# Swapping residues in a nanobody against a ThiS family protein

The target is a ThiS family protein from Planctomycetaceae: MKIKVEYTAQVKKAAGTGAEEYDVSPGSTLQDLVKQVAESHSTALKPLLFPDSEALHPSILLFVSNEQVLWEEPLTLEPHQVVTILSPISGG

The starting nanobody, numbered sequentially along its chain, is: QVQLVESGGGLVQAGGSLRLSCAASGRTSSIVGMAWFRQAPGKEREFVAAVNIFGETYYADSVKGRFTISRDNAKNTVFLQMNSLKPEDTAVYYCAAAGPPNYEPFGDNYDYWGQGTQVTVSS

Structure prediction before any mutation:
């Protein structure tokens, strides 16, 4: 299934684009997708999202179809959802 | 599905102060940024101030040092404290709000708009 990922501010700069699509297997979670995003951009974006390798940086907020979701709560993705990764504009 | 209601406008003498409020209702959990704009007669609507979900604030150069934007996230309310008011601050002031990804300041790409509140500054 295809999931659109949108990037803002520092995340957008690190990704090199404002949005891209990811192909994920049915049953994939938001957490699986964010890890896949980090690996696809391992030079600039991965250190911003996962500075300590295990936990999402607490300054990063996640939205699925315009509703905020918590990194710690597993969420199974559904077709046509839009995932938005927000960071502070000024950088942290 | 977000409604914005402004209040606090009125008539004030130059040098005075006013505090505008904007209360958001509806699907407010989708709001990532809120802003104030203003429109004077015969002029285009212009950006005044914004605050985002991270608490970062932005101001037009014409209001820096005189106006302060703040947000009460518990009540989904944004405020504009306007000090040292001048006749050129006379305008209709509009509250605006954005959902993701549109939380960057400056511009008219906010998703939701209030009806406006009149501010009149007399000399």
């Amino acid at each position: 299934m295809k999931i659109k990922v949108e990037y803002t501010a520092q995340v957008k700069k690190a990704a090199g684009t404002g949005a891209e699509e990811y192909d994920v297997s049915p049953g994939s979670t938001l957490q699986d997708l964010v890890k896949q995003v980090a690996e696809s951009h391992s030079t600039a974006l991965k250190p911003l999202l996962f500075p300590d390798s295990e936990a999402l940086h607490p300054s990063i907020l996640l939205f699925v179809s315009n509703e905020q979701v918590l990194w710690e709560e597993p969420l199974t993705l559904e077709p046509h959802q839009v995932v938005t990764i927000l960071s502070p504009i000024s950088g942290g | 599905q977000v409604q914005l209601v402004e209040s606090g406008g009125g008539l004030v003498q130059a040098g005075g102060s006013l505090r505008l409020s904007c209360a958001a209702s509806g699907r407010t959990s989708s709001i990532v940024g809120m802003a104030w704009f203003r429109q004077a007669p015969g002029k285009e609507r212009e950006f005044v101030a914004a605050v985002n979900i991270f608490g970062e604030t932005y101001y037009a150069d014409s209001v820096k040092g005189r106006f302060t934007i703040s947000r009460d996230n518990a009540k989904n309310t944004v405020f504009l404290q306007m000090n040292s008011l001048k006749p050129e601050d006379t305008a209709v002031y509009y509250c605006a709000a954005a959902g993701p990804p549109n939380y960057e300041p400056f511009g008219d790409n906010y998703d939701y708009w209030g009806q406006g509140t009149q501010v009149t500054v007399s000399s």

Nothing here is measured in a lab; every structure and outcome is a computed prediction.

## Step 1: S30→V and F54→L

How do the nanobody swaps S30→V and F54→L affect complex formation? It is predicted to be disfavoured, so the starting design remains the parent, the best design so far.

In the parent, S30 in CDR1 touches target N66, while F54 in CDR2 covers target L61, L86, S87 and P88. Leucine may fill that largely nonpolar patch less well, but the variant cannot be placed reliably, and either swap could be responsible.

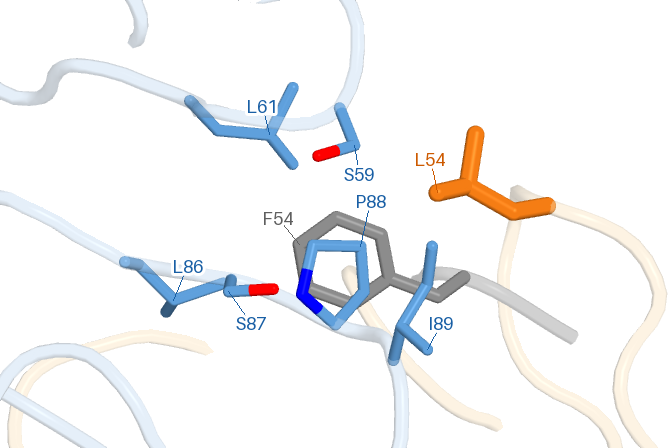
F54→L near target L61, L86 and P88, with the old side chain gray, the new one orange and target residues blue. The close-ups each come from a single predicted structure, whose polar contacts are dashed; the text counts only contacts that most of the models share.

## Step 2: F54→M and E56→L

Is the binder improved by F54→M and E56→L? It appears not; predicted binding worsens.

E56 in CDR2 rests against target P88 and I89, hydrogen bonding to S90 and the backbone of I89 and S90. The new arrangement is uncertain, but a leucine side chain cannot form such bonds, and methionine lacks the flat face of F54.

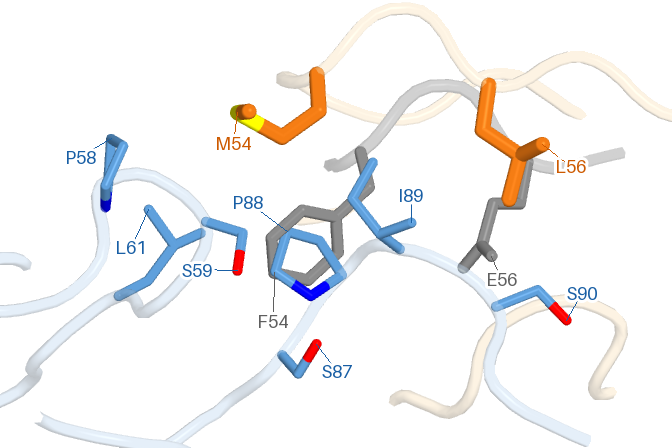
F54→M and E56→L beside target L61, P88, I89 and S90.

## Step 3: R27→Q and Y103→F

Does the variant with R27→Q and Y103→F bind worse than the parent? Yes, it is predicted to be far worse.

R27 in CDR1 forms a salt bridge with target E67. Y103 in CDR3 lies against target T8, L86 and I89, hydrogen bonding to T8 and the S87 backbone. A charge and a hydroxyl disappear together, and no dependable pose shows which matters.

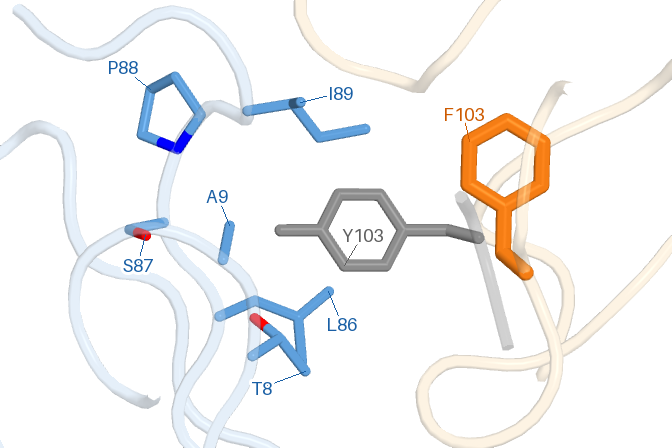
Y103→F, laid onto the parent's pose, near target T8, L86, S87 and I89.

## Step 4: S29→T and I53→Y

Are S29→T and I53→Y an upgrade for binding? No, they are a large predicted downgrade.

The parent's S29 hydrogen bonds to target E67, and its I53 touches target L61. Threonine keeps a hydroxyl, so crowding by the bulky tyrosine is a plausible cause, though the variant's placement is too uncertain to tell.

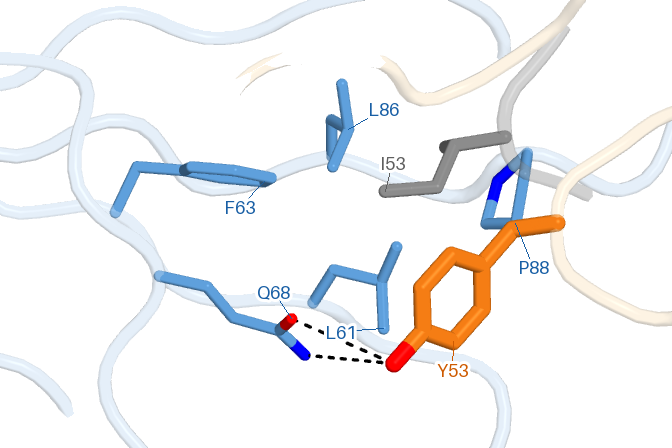
I53→Y near target L61, F63 and Q68.

## Step 5: R27→A and E56→V

What do R27→A and E56→V do to complex formation? It is predicted to be strongly disfavoured.

Alanine cannot keep the salt bridge to target E67, and valine has no carboxylate to offer target I89 and S90. No convincing complex emerges, perhaps because two polar anchors go at once.

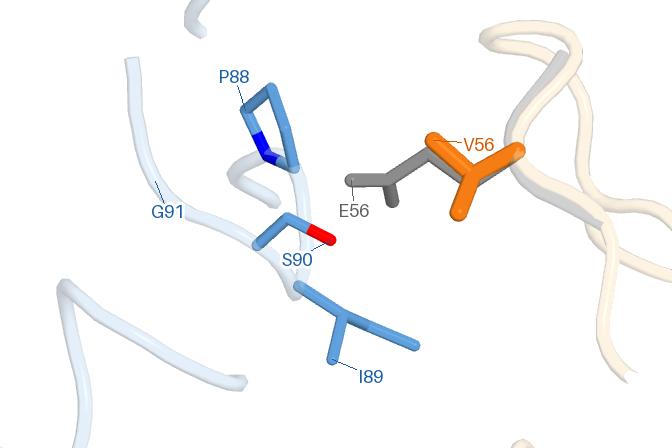
E56→V, laid onto the parent's pose, beside target P88, I89 and S90.

## Step 6: P100→F and P101→K

Do P100→F and P101→K improve the binder? Apparently not; computed binding falls sharply.

In the parent's CDR3, P100 nestles against target F63, N66 and T84, and P101 meets target E6. Phenylalanine may fit poorly where compact proline sits, but the new contacts are unresolved and neither swap is tested alone.

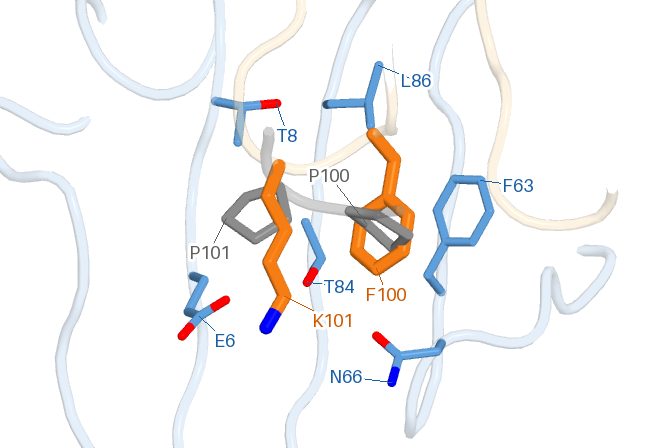
P100→F and P101→K near target E6, F63, N66 and T84.

## Step 7: S29→A and S30→W

Is binding worse with S29→A and S30→W? Yes, it is expected to be worse than the parent's.

Alanine removes the hydroxyl available to target E67, and tryptophan puts a large ring where serine meets target N66. Either lost bonding or crowding could explain it; the modelled pose is unreliable.

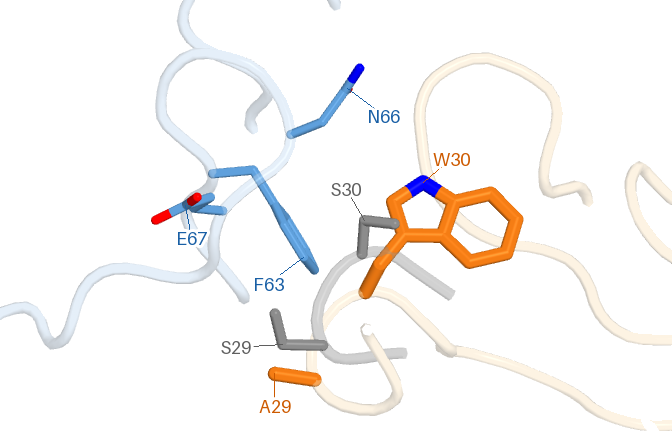
S29→A and S30→W beside target F63, N66 and E67.

## Step 8: P100→K and P101→G

Are P100→K and P101→G an upgrade over the parent? No, predicted binding takes a steep downgrade.

Lysine brings a charge to the spot beside target F63, while glycine leaves no side chain facing target E6. Losing both prolines may also loosen CDR3, although there is no trustworthy structure to check.

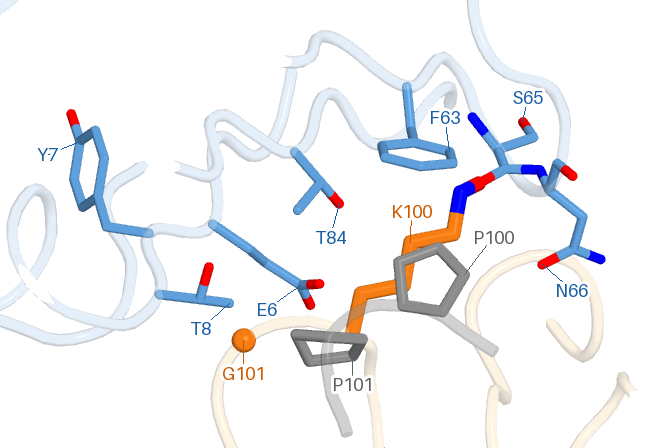
P100→K and P101→G near target E6, F63, N66 and T84.

## Step 9: R27→L and S30→D

How does complex formation respond to R27→L and S30→D? It is predicted to be heavily disfavoured.

Leucine removes the positive partner of target E67, and aspartate adds negative charge where serine touches neighbouring target N66. The variant finds no clear pose, possibly because CDR1 now suits this acidic spot poorly.

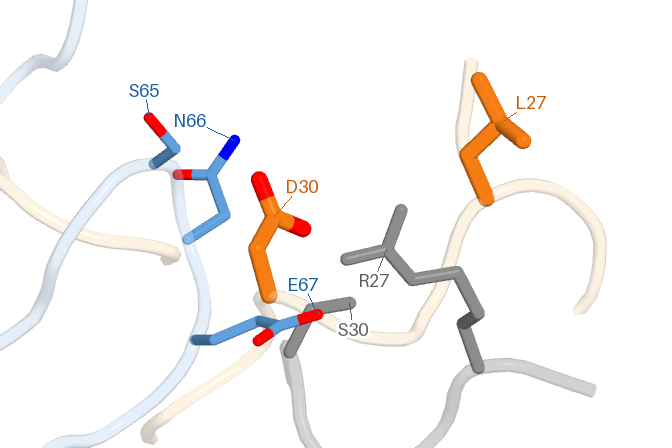
R27→L and S30→D beside target S65, N66 and E67.

## Step 10: I53→V and P101→A

Is the binder improved by I53→V and P101→A? It appears not; modelled binding weakens.

V53 still reaches target L61, but A101 only grazes target E6. Elsewhere, binder E56 stops resting against target I89, and binder Y103 loses its hydrogen bonds to target T8 and the S87 backbone. The smaller side chains may shift how the nanobody sits.

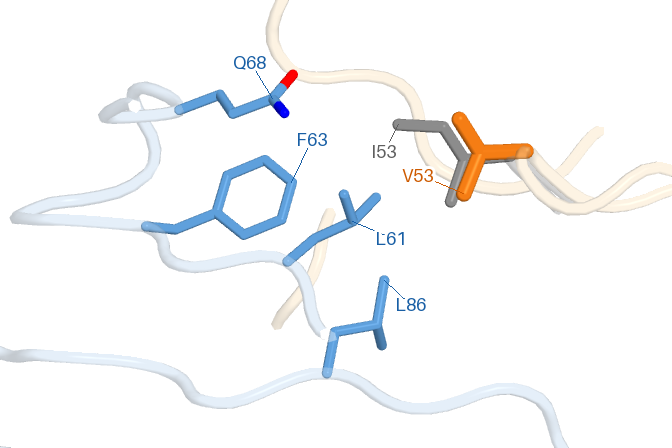
I53→V near target L61, F63 and L86.

## Step 11: F54→G and Y58→F

Is the variant with F54→G and Y58→F a worse binder than the parent? Yes, far worse, by prediction.

Glycine removes the ring covering target L61, L86, S87 and P88, whereas phenylalanine at 58 keeps the ring that meets target I89. The loss at 54 looks the likelier cause, though the variant's contacts cannot be established.

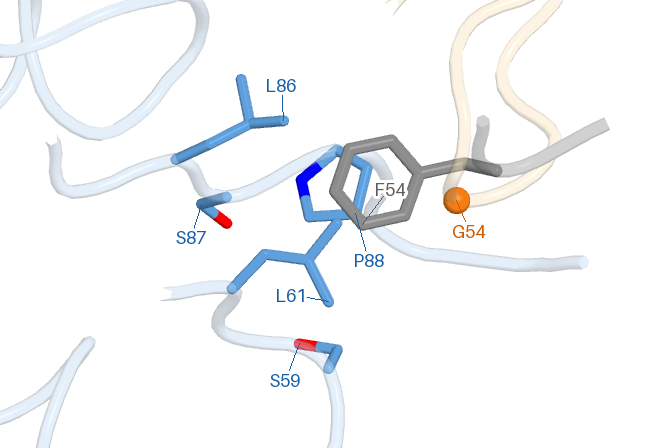
F54→G beside target L61, L86, S87 and P88.

## Step 12: G33→I and Y58→F

Do G33→I and Y58→F upgrade binding? Yes, they are a predicted upgrade, and both pass into the new parent.

F58 leans on target I89 as tyrosine does, so the hydroxyl seems dispensable. Position 33 in CDR1 has no lasting target contact before or after. Isoleucine might steady the loop, but the contacts do not explain the gain.

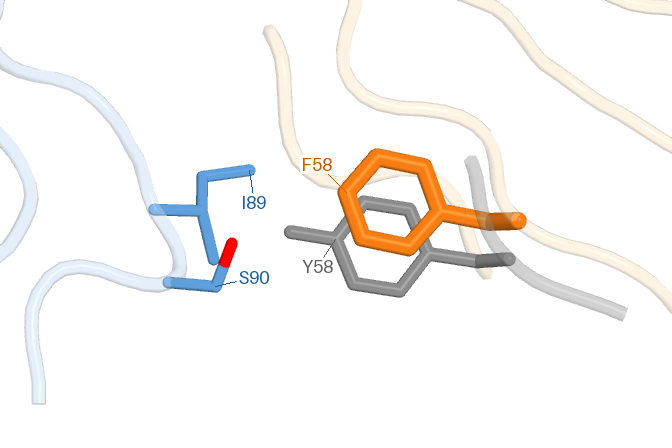
Y58→F beside target I89 and S90.

## Step 13: S30→I and P100→S

What happens to complex formation with S30→I and P100→S? It is predicted to be strongly disfavoured, and the parent stays.

Both original residues touch target N66, with P100 also meeting target F63 and T84. Isoleucine may be too bulky or nonpolar at 30, and serine may fail to replace proline's ring. How the variant sits is unclear.

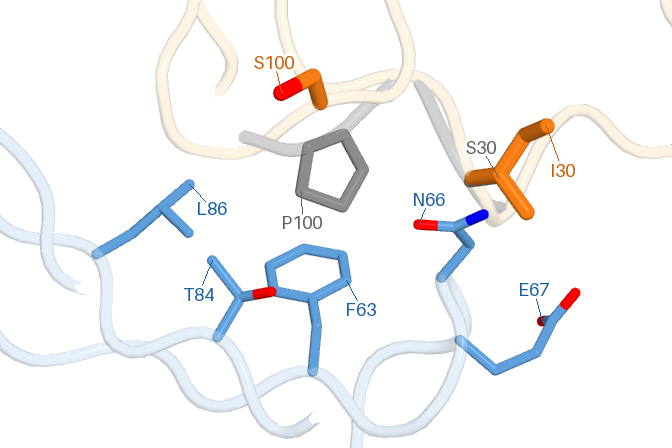
S30→I and P100→S, laid onto the parent's pose, near target F63, N66 and T84.

## Step 14: Y103→V and G107→E

Do Y103→V and G107→E improve the binder? It appears not; predicted binding is about the same, and neither is kept.

V103 still touches target T8 and L86 but gives up tyrosine's hydrogen bonds and its contact with target I89. Binder E104 now meets that isoleucine, perhaps compensating, while position 107 makes no consistent contact either way. Tyrosine's bonds thus seem inessential, which casts suspicion on R27→Q in step 3.

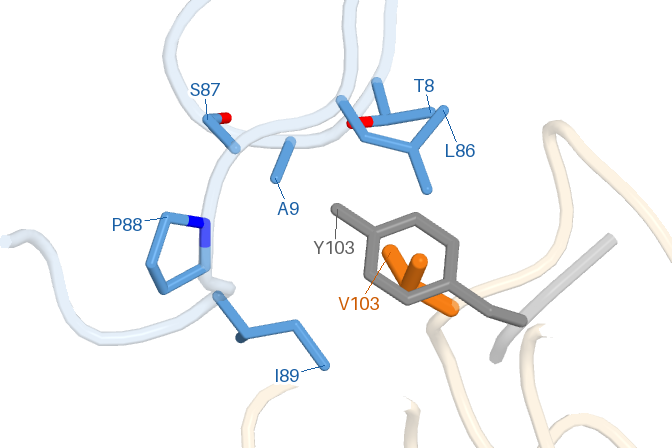
Y103→V near target T8, L86 and I89.

## Step 15: G99→L and N109→D

Does the variant with G99→L and N109→D bind worse than the parent? No, it is predicted to bind better, and it becomes the parent.

Neither original CDR3 residue holds a target contact, nor does D109, but L99 brushes target N66. Binder S30 gains a hydrogen bond to that asparagine's backbone, while binder P100 loses touch with it and binder Y103 loses its bond to target T8. Resettling around target N66 may help, though neither swap can be credited alone.

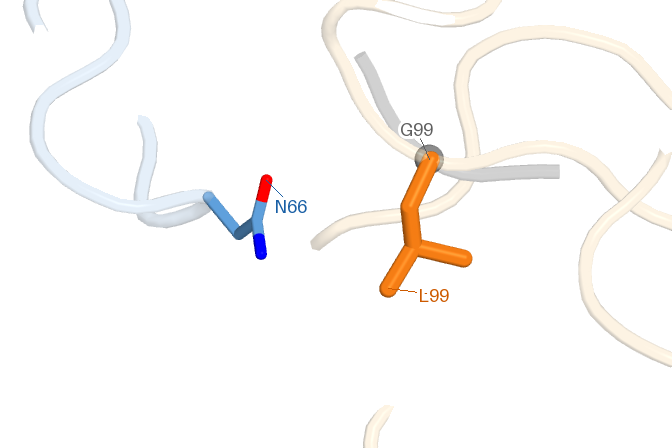
G99→L beside target N66.

## Step 16: T57→I and P101→K

Are T57→I and P101→K an upgrade for binding? Yes, a computed upgrade, and both are carried forward.

Position 57 in CDR2 has no persistent target contact in either form. K101 only skims target E6, which proline rests against, so no salt bridge can be claimed. Binder P100 regains target N66, which may contribute. Since lysine is tolerated here, P100→F looks the likelier problem in step 6, although the parents differ.

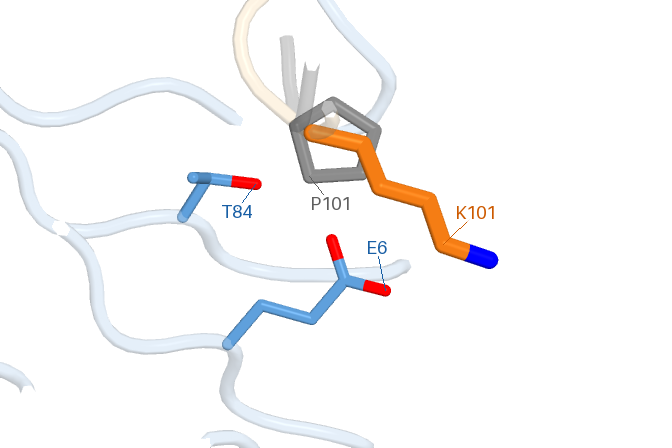
P101→K near target E6 and T84.

## Step 17: N52→L and E56→Y

How do N52→L and E56→Y affect complex formation? It is predicted to be strongly disfavoured, so both are dropped.

The parent's N52 scarcely reaches target I89, while its E56 lies against target P88 and I89 and bonds to the latter's backbone. Tyrosine may be a poor substitute for that carboxylate, but without a reliable pose, leucine cannot be cleared.

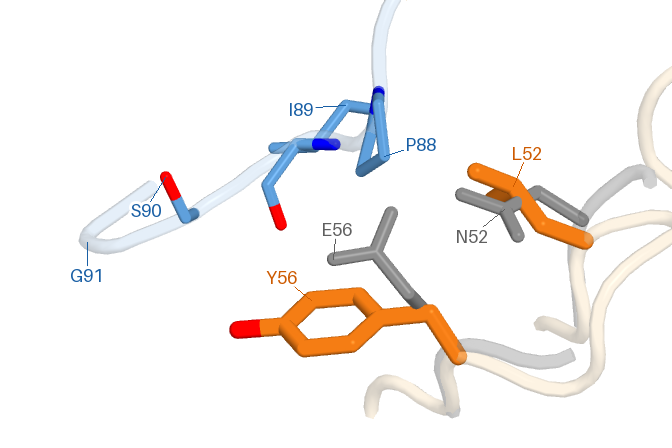
N52→L and E56→Y, laid onto the parent's pose, beside target P88, I89 and S90.

## What this target wants from a binder

The best design comes from step 16 and is predicted to bind far better than the start, with a confidently modelled interface. It carries G33→I, T57→I, Y58→F, G99→L, P101→K and N109→D.

Its sequence is: QVQLVESGGGLVQAGGSLRLSCAASGRTSSIVIMAWFRQAPGKEREFVAAVNIFGEIFYADSVKGRFTISRDNAKNTVFLQMNSLKPEDTAVYYCAAALPKNYEPFGDDYDYWGQGTQVTVSS

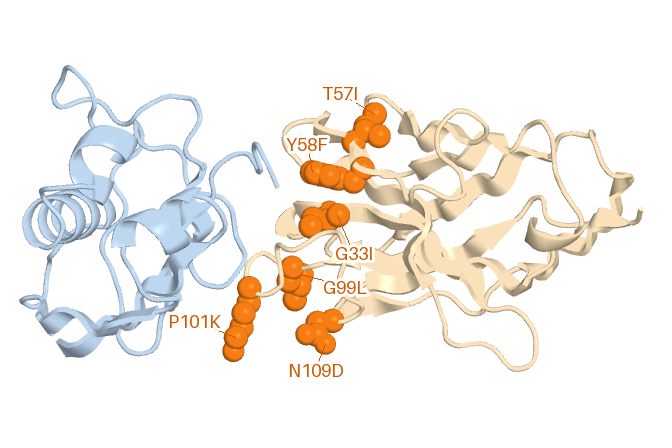
The final complex, with the target pale blue, the binder pale orange and side chains that differ from the start as orange spheres.

The predictions favour nonpolar cover for the target's strand residues L61, F63 and L86, supplied by binder V32, I53, aromatic F54, compact P100 and Y103. Binder F58, Y103 and P105 surround target I89, and L99 rests on target N66 in the final model.

They also favour three polar anchors: positive R27 for target E67, small S30 for the backbone of target N66, and acidic E56 for the backbone of target I89.

Every variant replacing binder R27, S30, F54, E56 or P100 fares worse, as do those changing S29 or I53, though paired swaps leave individual blame uncertain. The predictions argue against stripping the anchors, adding bulk at 30 or removing the rings at 54 and 100. They leave more freedom at 58, 101 and 103, and each gain includes a larger or more hydrophobic side chain at a position initially lacking steady target contact: 33, 57 or 99.